Target: an ester cyclase from Natrialbaceae (possibly one domain of it), with the sequence MITTPEENKEIVRKFPEEVISEQNIDLIDEIATEDVIDHHDTFGKTQGREALKETTEYLYEAFSGPSATVKDVVAESNRVAIRWSSRGIHEGEFMGFEPTGKAYVIEVTMFARMKDGKIAERWVLSDTLGMLQQFGVIEQPNS

Starting nanobody (VHH), numbered sequentially along the chain: DVQLQASGGGSVQAGGSLRLSCVASQNISEFFIVGWYRQVPGSQRERVALIIDDELFYAGSVEGRFTISRDNAKNSIYLQMNNLKPEDSAVYYCRAAGLHQYWGQGTQVTVSS

Here is the predicted structure of the unmutated complex.
């Protein structure tokens, strides 16, 4: 079934607003295709809903009080681009660093290809290096 | 499960050089962070050099003397250590971190004056 660009925006918004902010991991089964391809700057390329759940659950364990606020969403044809701010507290192990108790605020972008009213492929850029710098666990390299 | 095998340690006179290698059993390009740590007995393990999202980070004590690199085709990371000093003596551990965290078993570096 082909969905409209406006319907596609509503589907894609659920990832930051419900999967992240409400920790609704099961919603992934409704909004992503079984063979969803995830290109994530932090986790690399993965395939399948179970892999997407695993990387998402890793973030649930690393951070508490997640809040993702959508800043912009545009769609045309079967493509959606969405930008959101994410905030939370570093209270679990993340990328090999022990929890610092410090807050973060980062901007995340996602570009999604839709198929049959579901996310079939996505490209995510998150500011994970910026998060590590906000936690104080990594210094900027010298120029 | 990922295995990391560190090698290349040994004994060298001050001012000398060593090259450490760490070979991974899986594709190292899948790890957000790879690098080297070192530990002297009785102290905490300290960061030496990391590659994070293709950016290079060095401890101040080794900057300008050590160079980290990786070769994705060989699933390897390297640490070129030049102008070695006695205070560089330690067990050196490679690390890969991403969704999961892994350590190598370490290789001893001993620098005599």
């Amino acid at each position: 079934m082909i969905t409209t660009p406006e319907e596609n925006k509503e589907i894609v918004r659920k990832f930051p607003e419900e999967v992240i902010s409400e920790q609704n991991i099961d919603l992934i089964d409704e909004i992503a295709t079984e063979d969803v391809i995830d290109h994530h700057d932090t986790f690399g390329k993965t395939q399948g809903r179970e892999a997407l759940k695993e990387t998402t659950e890793y973030l649930y364990e690393a951070f508490s009080g997640p809040s993702a606020t959508v800043k912009d969403v545009v769609a045309e044809s079967n493509r959606v681009a969405i930008r959101w701010s994410s905030r939370g507290i570093h209270e679990g192990e993340f990328m090999g660093f022990e929890p610092t108790g410090k807050a973060y605020v980062i901007e995340v972008t996602m570009f999604a290809r839709m198929k049959d009213g579901k996310i079939a492929e996505r490209w995510v850029l998150s500011d994970t290096l910026g998060m590590l710098q906000q936690f104080g666990v990594i210094e900027q390299p010298n120029s | 499960d990922v295995q990391l095998q560190a090698s290349g340690g040994g004994s060298v006179q001050a001012g000398g050089s060593l090259r450490l290698s760490c070979v991974a059993s899986q594709n190292i390009s899948e790890f957000f962070i790879v690098g080297w740590y070192r530990q002297v007995p009785g102290s905490q393990r300290e960061r030496v050099a990391l590659i994070i999202d293709d950016e290079l980070f060095y401890a101040g004590s080794v900057e300008g003397r050590f160079t980290i690199s990786r070769d994705n085709a060989k699933n390897s990371i390297y640490l070129q250590m030049n102008n070695l000093k006695p205070e560089d003596s330690a067990v050196y551990y490679c690390r890969a971190a991403g969704l999961h965290q892994y350590w190598g078993q370490g290789t001893q570096v001993t620098v005599s004056s």

All structures and effects described here are predictions, and none rests on a binding measurement.

## Mutant 1: F57W

With F57W, predicted affinity is lower than for the starting design, which serves as the first reference. The binder's F57, in CDR2, lies against target L129, I138 and E139. Tryptophan keeps the aromatic character but adds bulk, which this patch may not accommodate. The mutant has no reliable binding pose, so its contacts cannot confirm that.

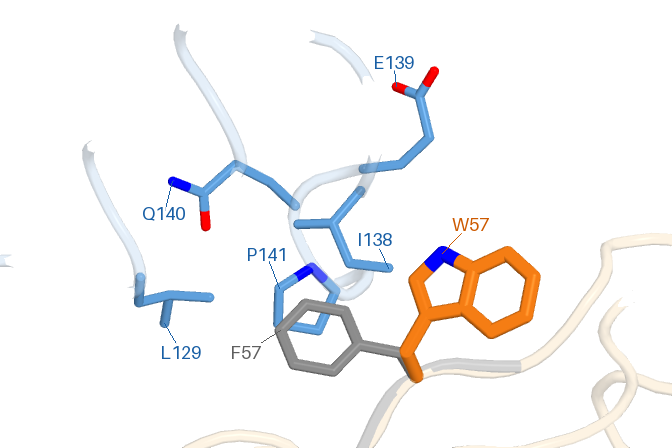
F57W overlaid on the reference pose near target L129, I138 and E139, with the old side chain in gray, the new one in orange and target residues in blue. Each close-up shows one of several predicted models, with close polar atoms joined by dashes; the text counts only contacts that most of the models share.

## Mutant 2: F57G

F57G comes out far behind the reference in the prediction. Glycine removes the ring that covers target L129 and I138, and it makes the CDR2 backbone more flexible. The model cannot place this mutant with confidence, but the loss of nonpolar contact is a likely cause.

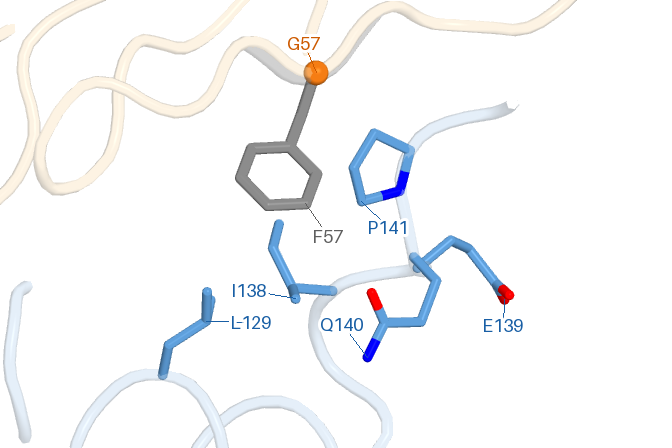
F57G overlaid on the reference pose, with target L129, I138 and E139.

## Mutant 3: I33W+F57N

I33W+F57N is expected to be a much weaker binder. In the reference, I33 of CDR1 rests against target M95 and F97. Tryptophan could crowd that spot, while asparagine at binder position 57 offers a small polar group to target L129 and I138. No dependable pose emerges, and the effects of the two edits cannot be separated.

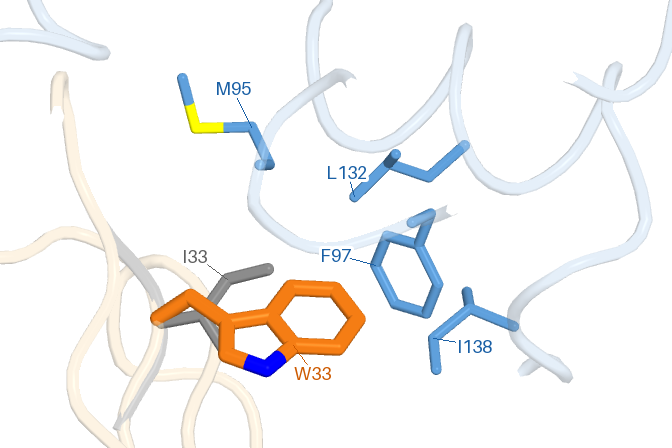
I33W overlaid on the reference pose, with target M95, F97, L132 and I138.

## Mutant 4: L50S

Predicted affinity is much lower with L50S. The binder's L50, in CDR2, has no consistent contact with the target, and the mutant's pose is uncertain, so contacts do not explain the drop. The leucine may support neighboring binder side chains in a way that a small, polar serine cannot.

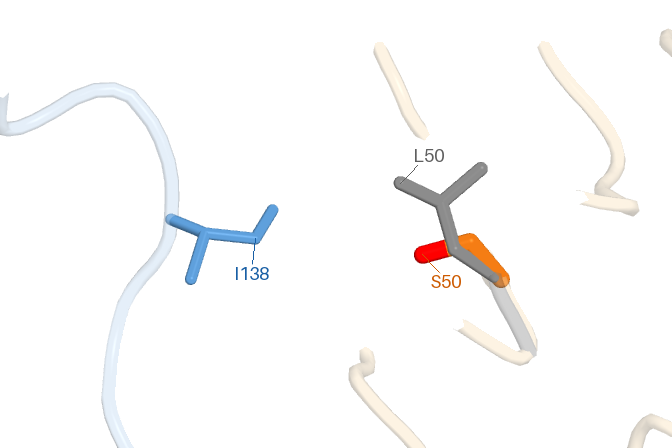
L50S overlaid on the reference pose, near target I138.

## Mutant 5: I52M

I52M falls far behind in the prediction. The binder's I52, in CDR2, sits against a nonpolar cluster of target L129, L132 and I138. Methionine is also nonpolar, but it is longer, unbranched and more flexible. With no trustworthy pose for the mutant, a poor fit in shape is only an inference.

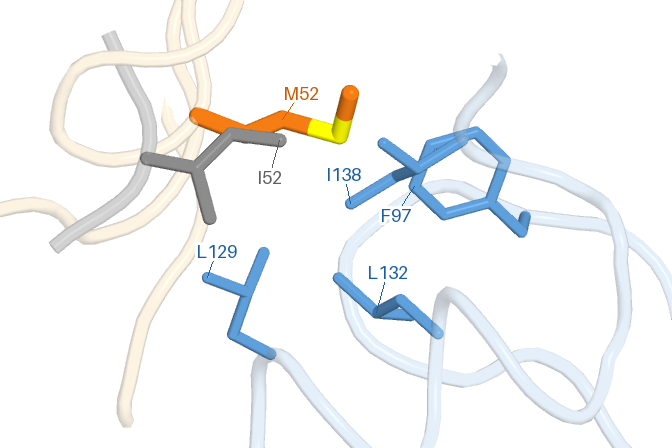
I52M with target F97, L129, L132 and I138.

## Mutant 6: G98F

G98F gives a much lower predicted affinity. The binder's G98, in CDR3, hydrogen-bonds through its backbone to target Y58. Glycine allows a close approach and backbone angles that other residues find difficult, and a phenylalanine could interfere with either. The model finds no convincing placement for this mutant.

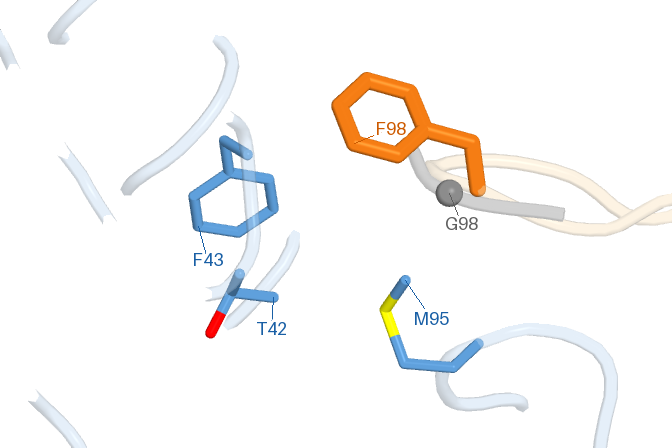
G98F with target T42, F43 and M95.

## Mutant 7: I33L+L56T

The pair I33L+L56T is expected to bind much more weakly than the reference. Leucine has the same size as the binder's I33 but branches differently, which could alter the fit against target M95 and F97. L56, in the binder's CDR2, makes no lasting target contact. The mutant's pose is unresolved, and either edit or both could be responsible.

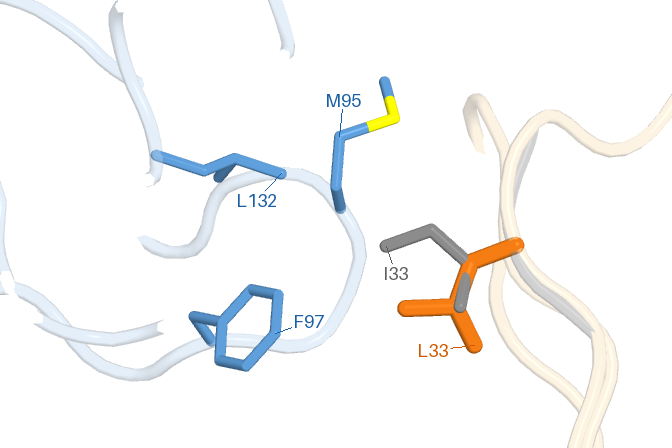
I33L overlaid on the reference pose, with target M95, F97 and L132.

## Mutant 8: E30R

With E30R, predicted affinity is higher. This CDR1 position only grazes target F43, whether it holds glutamate or arginine, so direct contacts do not account for the gain. The target is rich in acidic residues, and swapping a negative charge for a positive one may improve longer-range electrostatics. E30R is carried forward in the new reference.

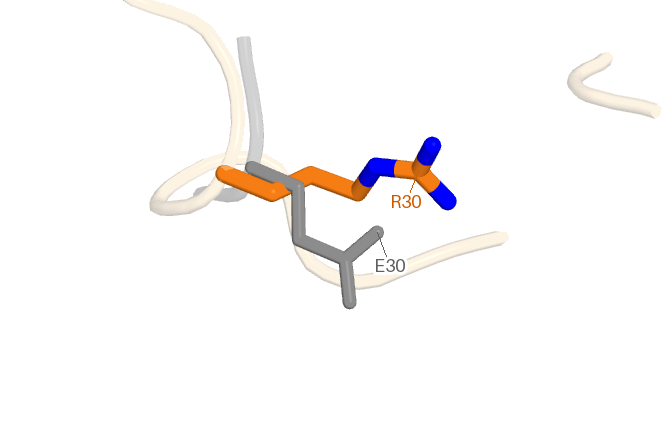
E30R, with no target residue close enough to be drawn.

## Mutant 9: F32Y

F32Y comes out about level with the reference in the prediction. The binder's F32, in CDR1, lies against target T42, M95 and T128. Tyrosine keeps these contacts and adds a hydrogen bond to the backbone of target L129, while the binder's E55 loses its contact with that same leucine. The gain and loss may cancel, or the new bond may merely repay the cost of taking a hydroxyl out of water. The reference keeps F32.

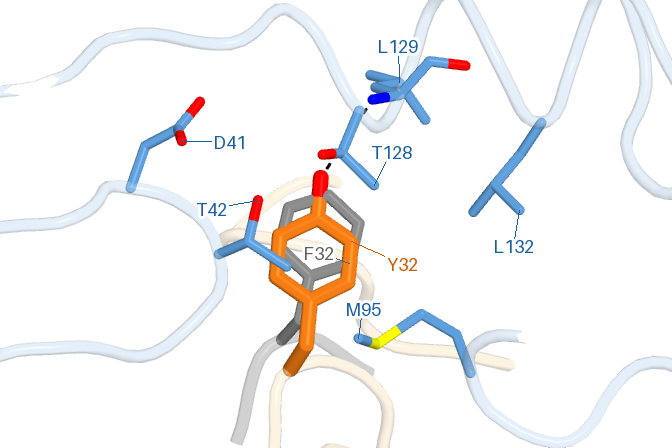
F32Y with target T42, M95, T128 and L129.

## Mutant 10: G98F

G98F, now made with R30 in place, is again expected to be a much weaker binder. The reference still has the backbone hydrogen bond from binder G98 to target Y58, and the mutant again lacks a reliable pose. The charge change in CDR1 does not appear to make a bulky side chain any more acceptable here.

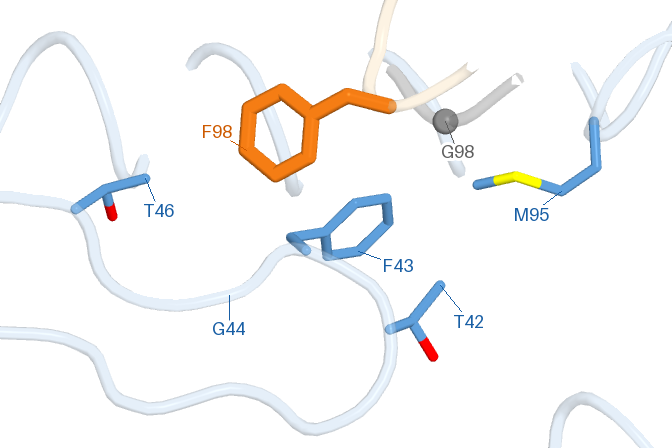
G98F with target T42, F43, G44 and M95.

## Mutant 11: I52V

I52V comes out ahead in the prediction. Where the binder's isoleucine reaches target L129, L132 and I138, the shorter valine keeps only L129 in this model. However, the binder's F32 gains contacts with target L129 and L132. Trimming position 52 may let the neighboring ring settle closer, which would also fit the poor result with the longer methionine. The reference now carries E30R+I52V.

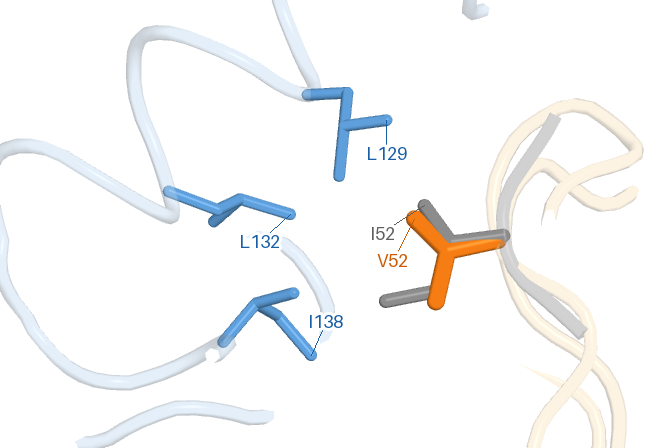
I52V with target L129, L132 and I138.

## Mutant 12: F32Y+E55Q

Predicted affinity is higher for F32Y+E55Q. The binder's Y32 keeps the ring contacts with target T42, M95, T128 and L132, and trades nonpolar contact with L129 for a hydrogen bond to its backbone. In CDR2, Q55 touches target L129 more lightly than E55 does. Elsewhere, binder R95 regains a hydrogen bond to the backbone of target G96, seen in the starting design, and binder L99 loses contact with target T55.

Removing a negative charge may help against an acidic target. F32Y alone made little difference, but that was before I52V, so neither edit can take the credit. Both enter the reference.

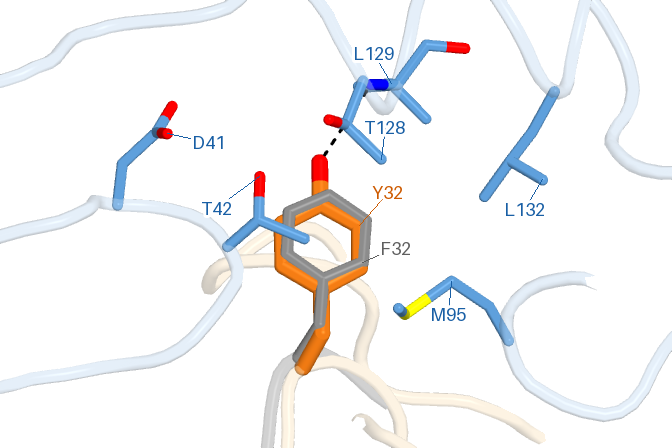
F32Y with target T42, M95, T128, L129 and L132.

## Mutant 13: Y32H+R95Q

Y32H+R95Q ends up far behind in the prediction. Histidine is smaller and more polar than the binder's Y32 and probably cannot reach the backbone of target L129. In CDR3, glutamine lacks the length and charge of R95, which bonds to the backbone of target G96. The mutant's placement is too uncertain to show which change matters more.

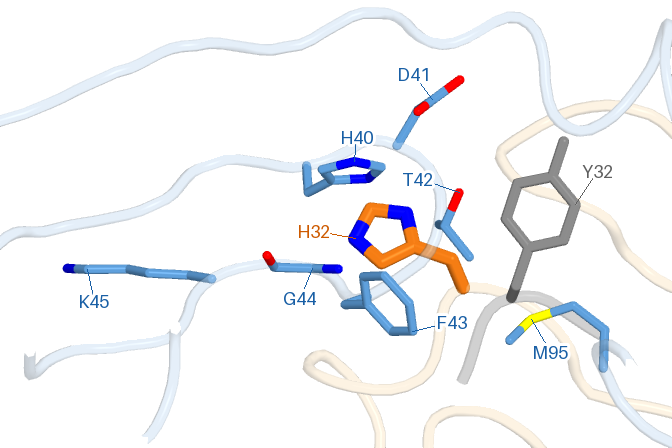
Y32H with target D41, T42, F43 and M95.

## Mutant 14: F57K

With F57K, the nanobody is expected to be a much weaker binder. A lysine at binder position 57 could in principle pair with target E139, but it gives up the flat surface that meets L129 and I138. No credible pose results. Together with the tryptophan and glycine mutants, this suggests that the site favors a nonpolar ring of about phenylalanine's size.

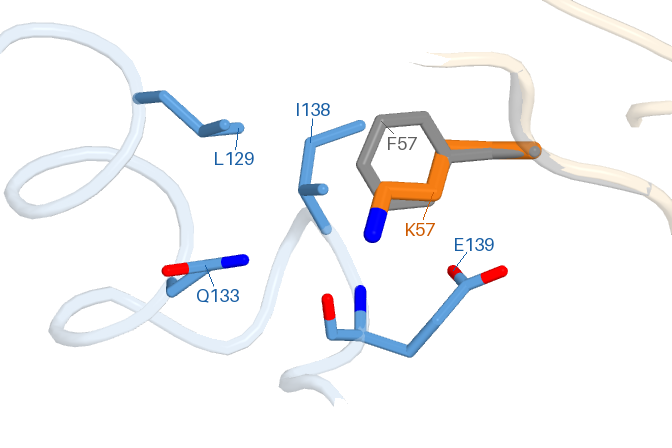
F57K overlaid on the reference pose, with target L129, Q133, I138 and E139.

## Mutant 15: D53G+L99M

D53G+L99M has a higher predicted affinity than the reference. The binder's D53, in CDR2, brushes target D41, and glycine removes both that contact and a possible repulsion between like charges. In CDR3, L99 meets target E54 and Y58, while M99 also reaches F43 and T55, as the leucine does in the starting design. The binder's framework R47 recovers its original hydrogen bond to the backbone of target V137.

Charge relief and a more adaptable side chain are both plausible explanations, and neither is tested alone. Both edits are carried into the reference.

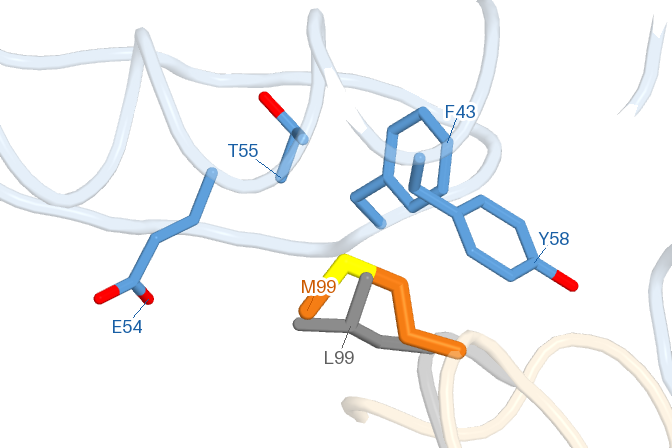
L99M with target F43, E54, T55 and Y58.

## Mutant 16: Y32H+R95N

For Y32H+R95N, predicted affinity is much lower. The binder's H32 stays against target T42 and T128 and hydrogen-bonds to the backbone of D41, but it loses M95, L132 and the bond to L129. Binder N95 has no stable target contact, so the bond to target G96 is gone. Binder I33 also lets go of target F97, and binder Q101 of target G96. The hold on the target's loop from M95 to F97 seems to loosen broadly, though the loss cannot be assigned to one edit.

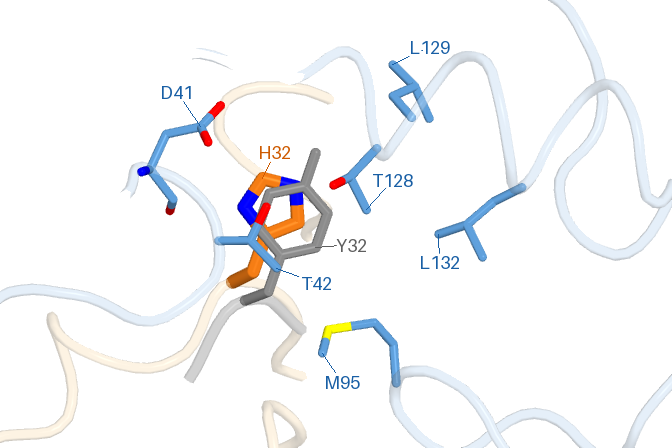
Y32H with target D41, T42, M95, T128, L129 and L132.

## Mutant 17: L50Y+G98T

L50Y+G98T trails the reference by a wide margin in the prediction. The binder's Y50 rests against target I138, which L50 only skims. Binder T98 makes faint contact with target T42, F43, Y58 and M95, but lacks the glycine's backbone hydrogen bond to Y58. Binder I33 gains contact with target M95, and binder R95 bonds to that residue's backbone. These additions do not compensate, perhaps because threonine distorts CDR3, although the tyrosine may also contribute.

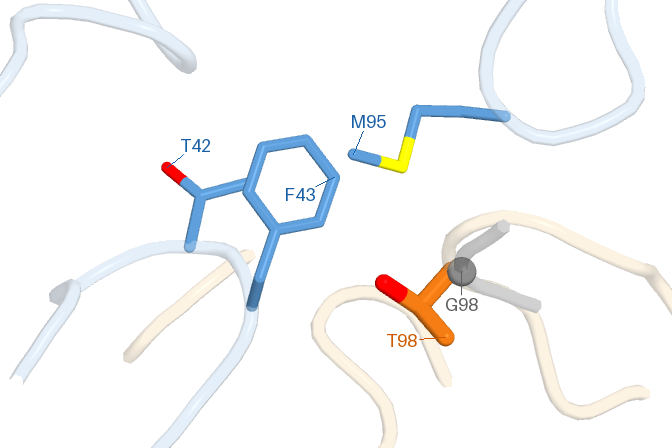
G98T with target T42, F43 and M95.

## Mutant 18: L50Y+G98I

L50Y+G98I is expected to bind far more weakly. Binder Y50 again meets target I138, and binder I33 and R95 make the same new contacts with target M95. Binder I98 leans on target F43, while the backbone hydrogen bond to target Y58 shifts to binder M99. Added contacts therefore need not mean a better fit. Strain from replacing the glycine would agree with both G98F mutants, but L50Y is never tested alone and may share the blame.

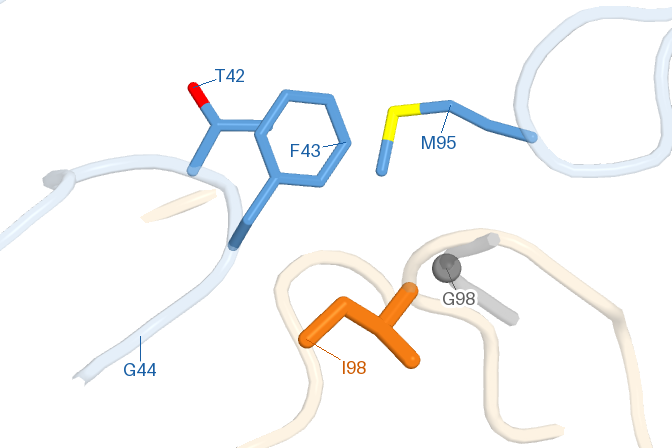
G98I with target T42, F43, G44 and M95.

## The final design

The best design overall is mutant 15, which carries E30R+F32Y+I52V+D53G+E55Q+L99M. Its predicted affinity is much higher than that of the starting design, and its interface is modelled with confidence.

Final sequence: DVQLQASGGGSVQAGGSLRLSCVASQNISRFYIVGWYRQVPGSQRERVALIVGDQLFYAGSVEGRFTISRDNAKNSIYLQMNNLKPEDSAVYYCRAAGMHQYWGQGTQVTVSS

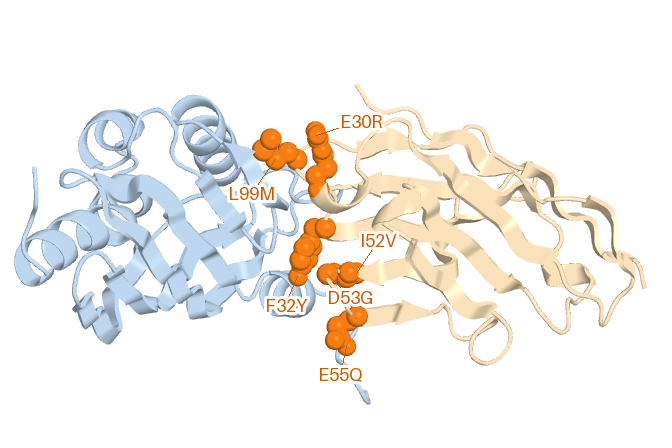
The whole final complex, with the target in pale blue, the binder in pale orange and the side chains that differ from the start as orange spheres.

## What this target wants from a binder

The predictions favor closely fitted nonpolar side chains around target L129, L132 and I138. On the binder, that means phenylalanine at 57, a short branched valine at 52 and an aromatic ring at 32. Tyrosine at 32 spans target T42, M95, T128 and L132 and bonds to the backbone of L129.

The target's loop from E93 to F97 is held by binder I33 against F97, R95 bonding to the backbone of G96, and Q101 bonding to E93 and touching G96. Binder R47 adds a bond to the backbone of target V137. At target Y58, the predictions favor glycine at binder position 98 for its backbone hydrogen bond, followed by a flexible nonpolar residue such as M99, which also covers target F43, E54 and T55. At the edge of the interface they lean toward less negative charge on the binder, at positions 30, 53 and 55, though only E30R is tested alone.

The predictions argue against replacing the binder's F57 or G98, putting methionine at 52, or putting serine at 50 despite how little that position touches the target. Changes to I33, tyrosine at 50, and histidine at 32 with a shorter residue at 95 also fare poorly, but the evidence for these comes only from combined edits.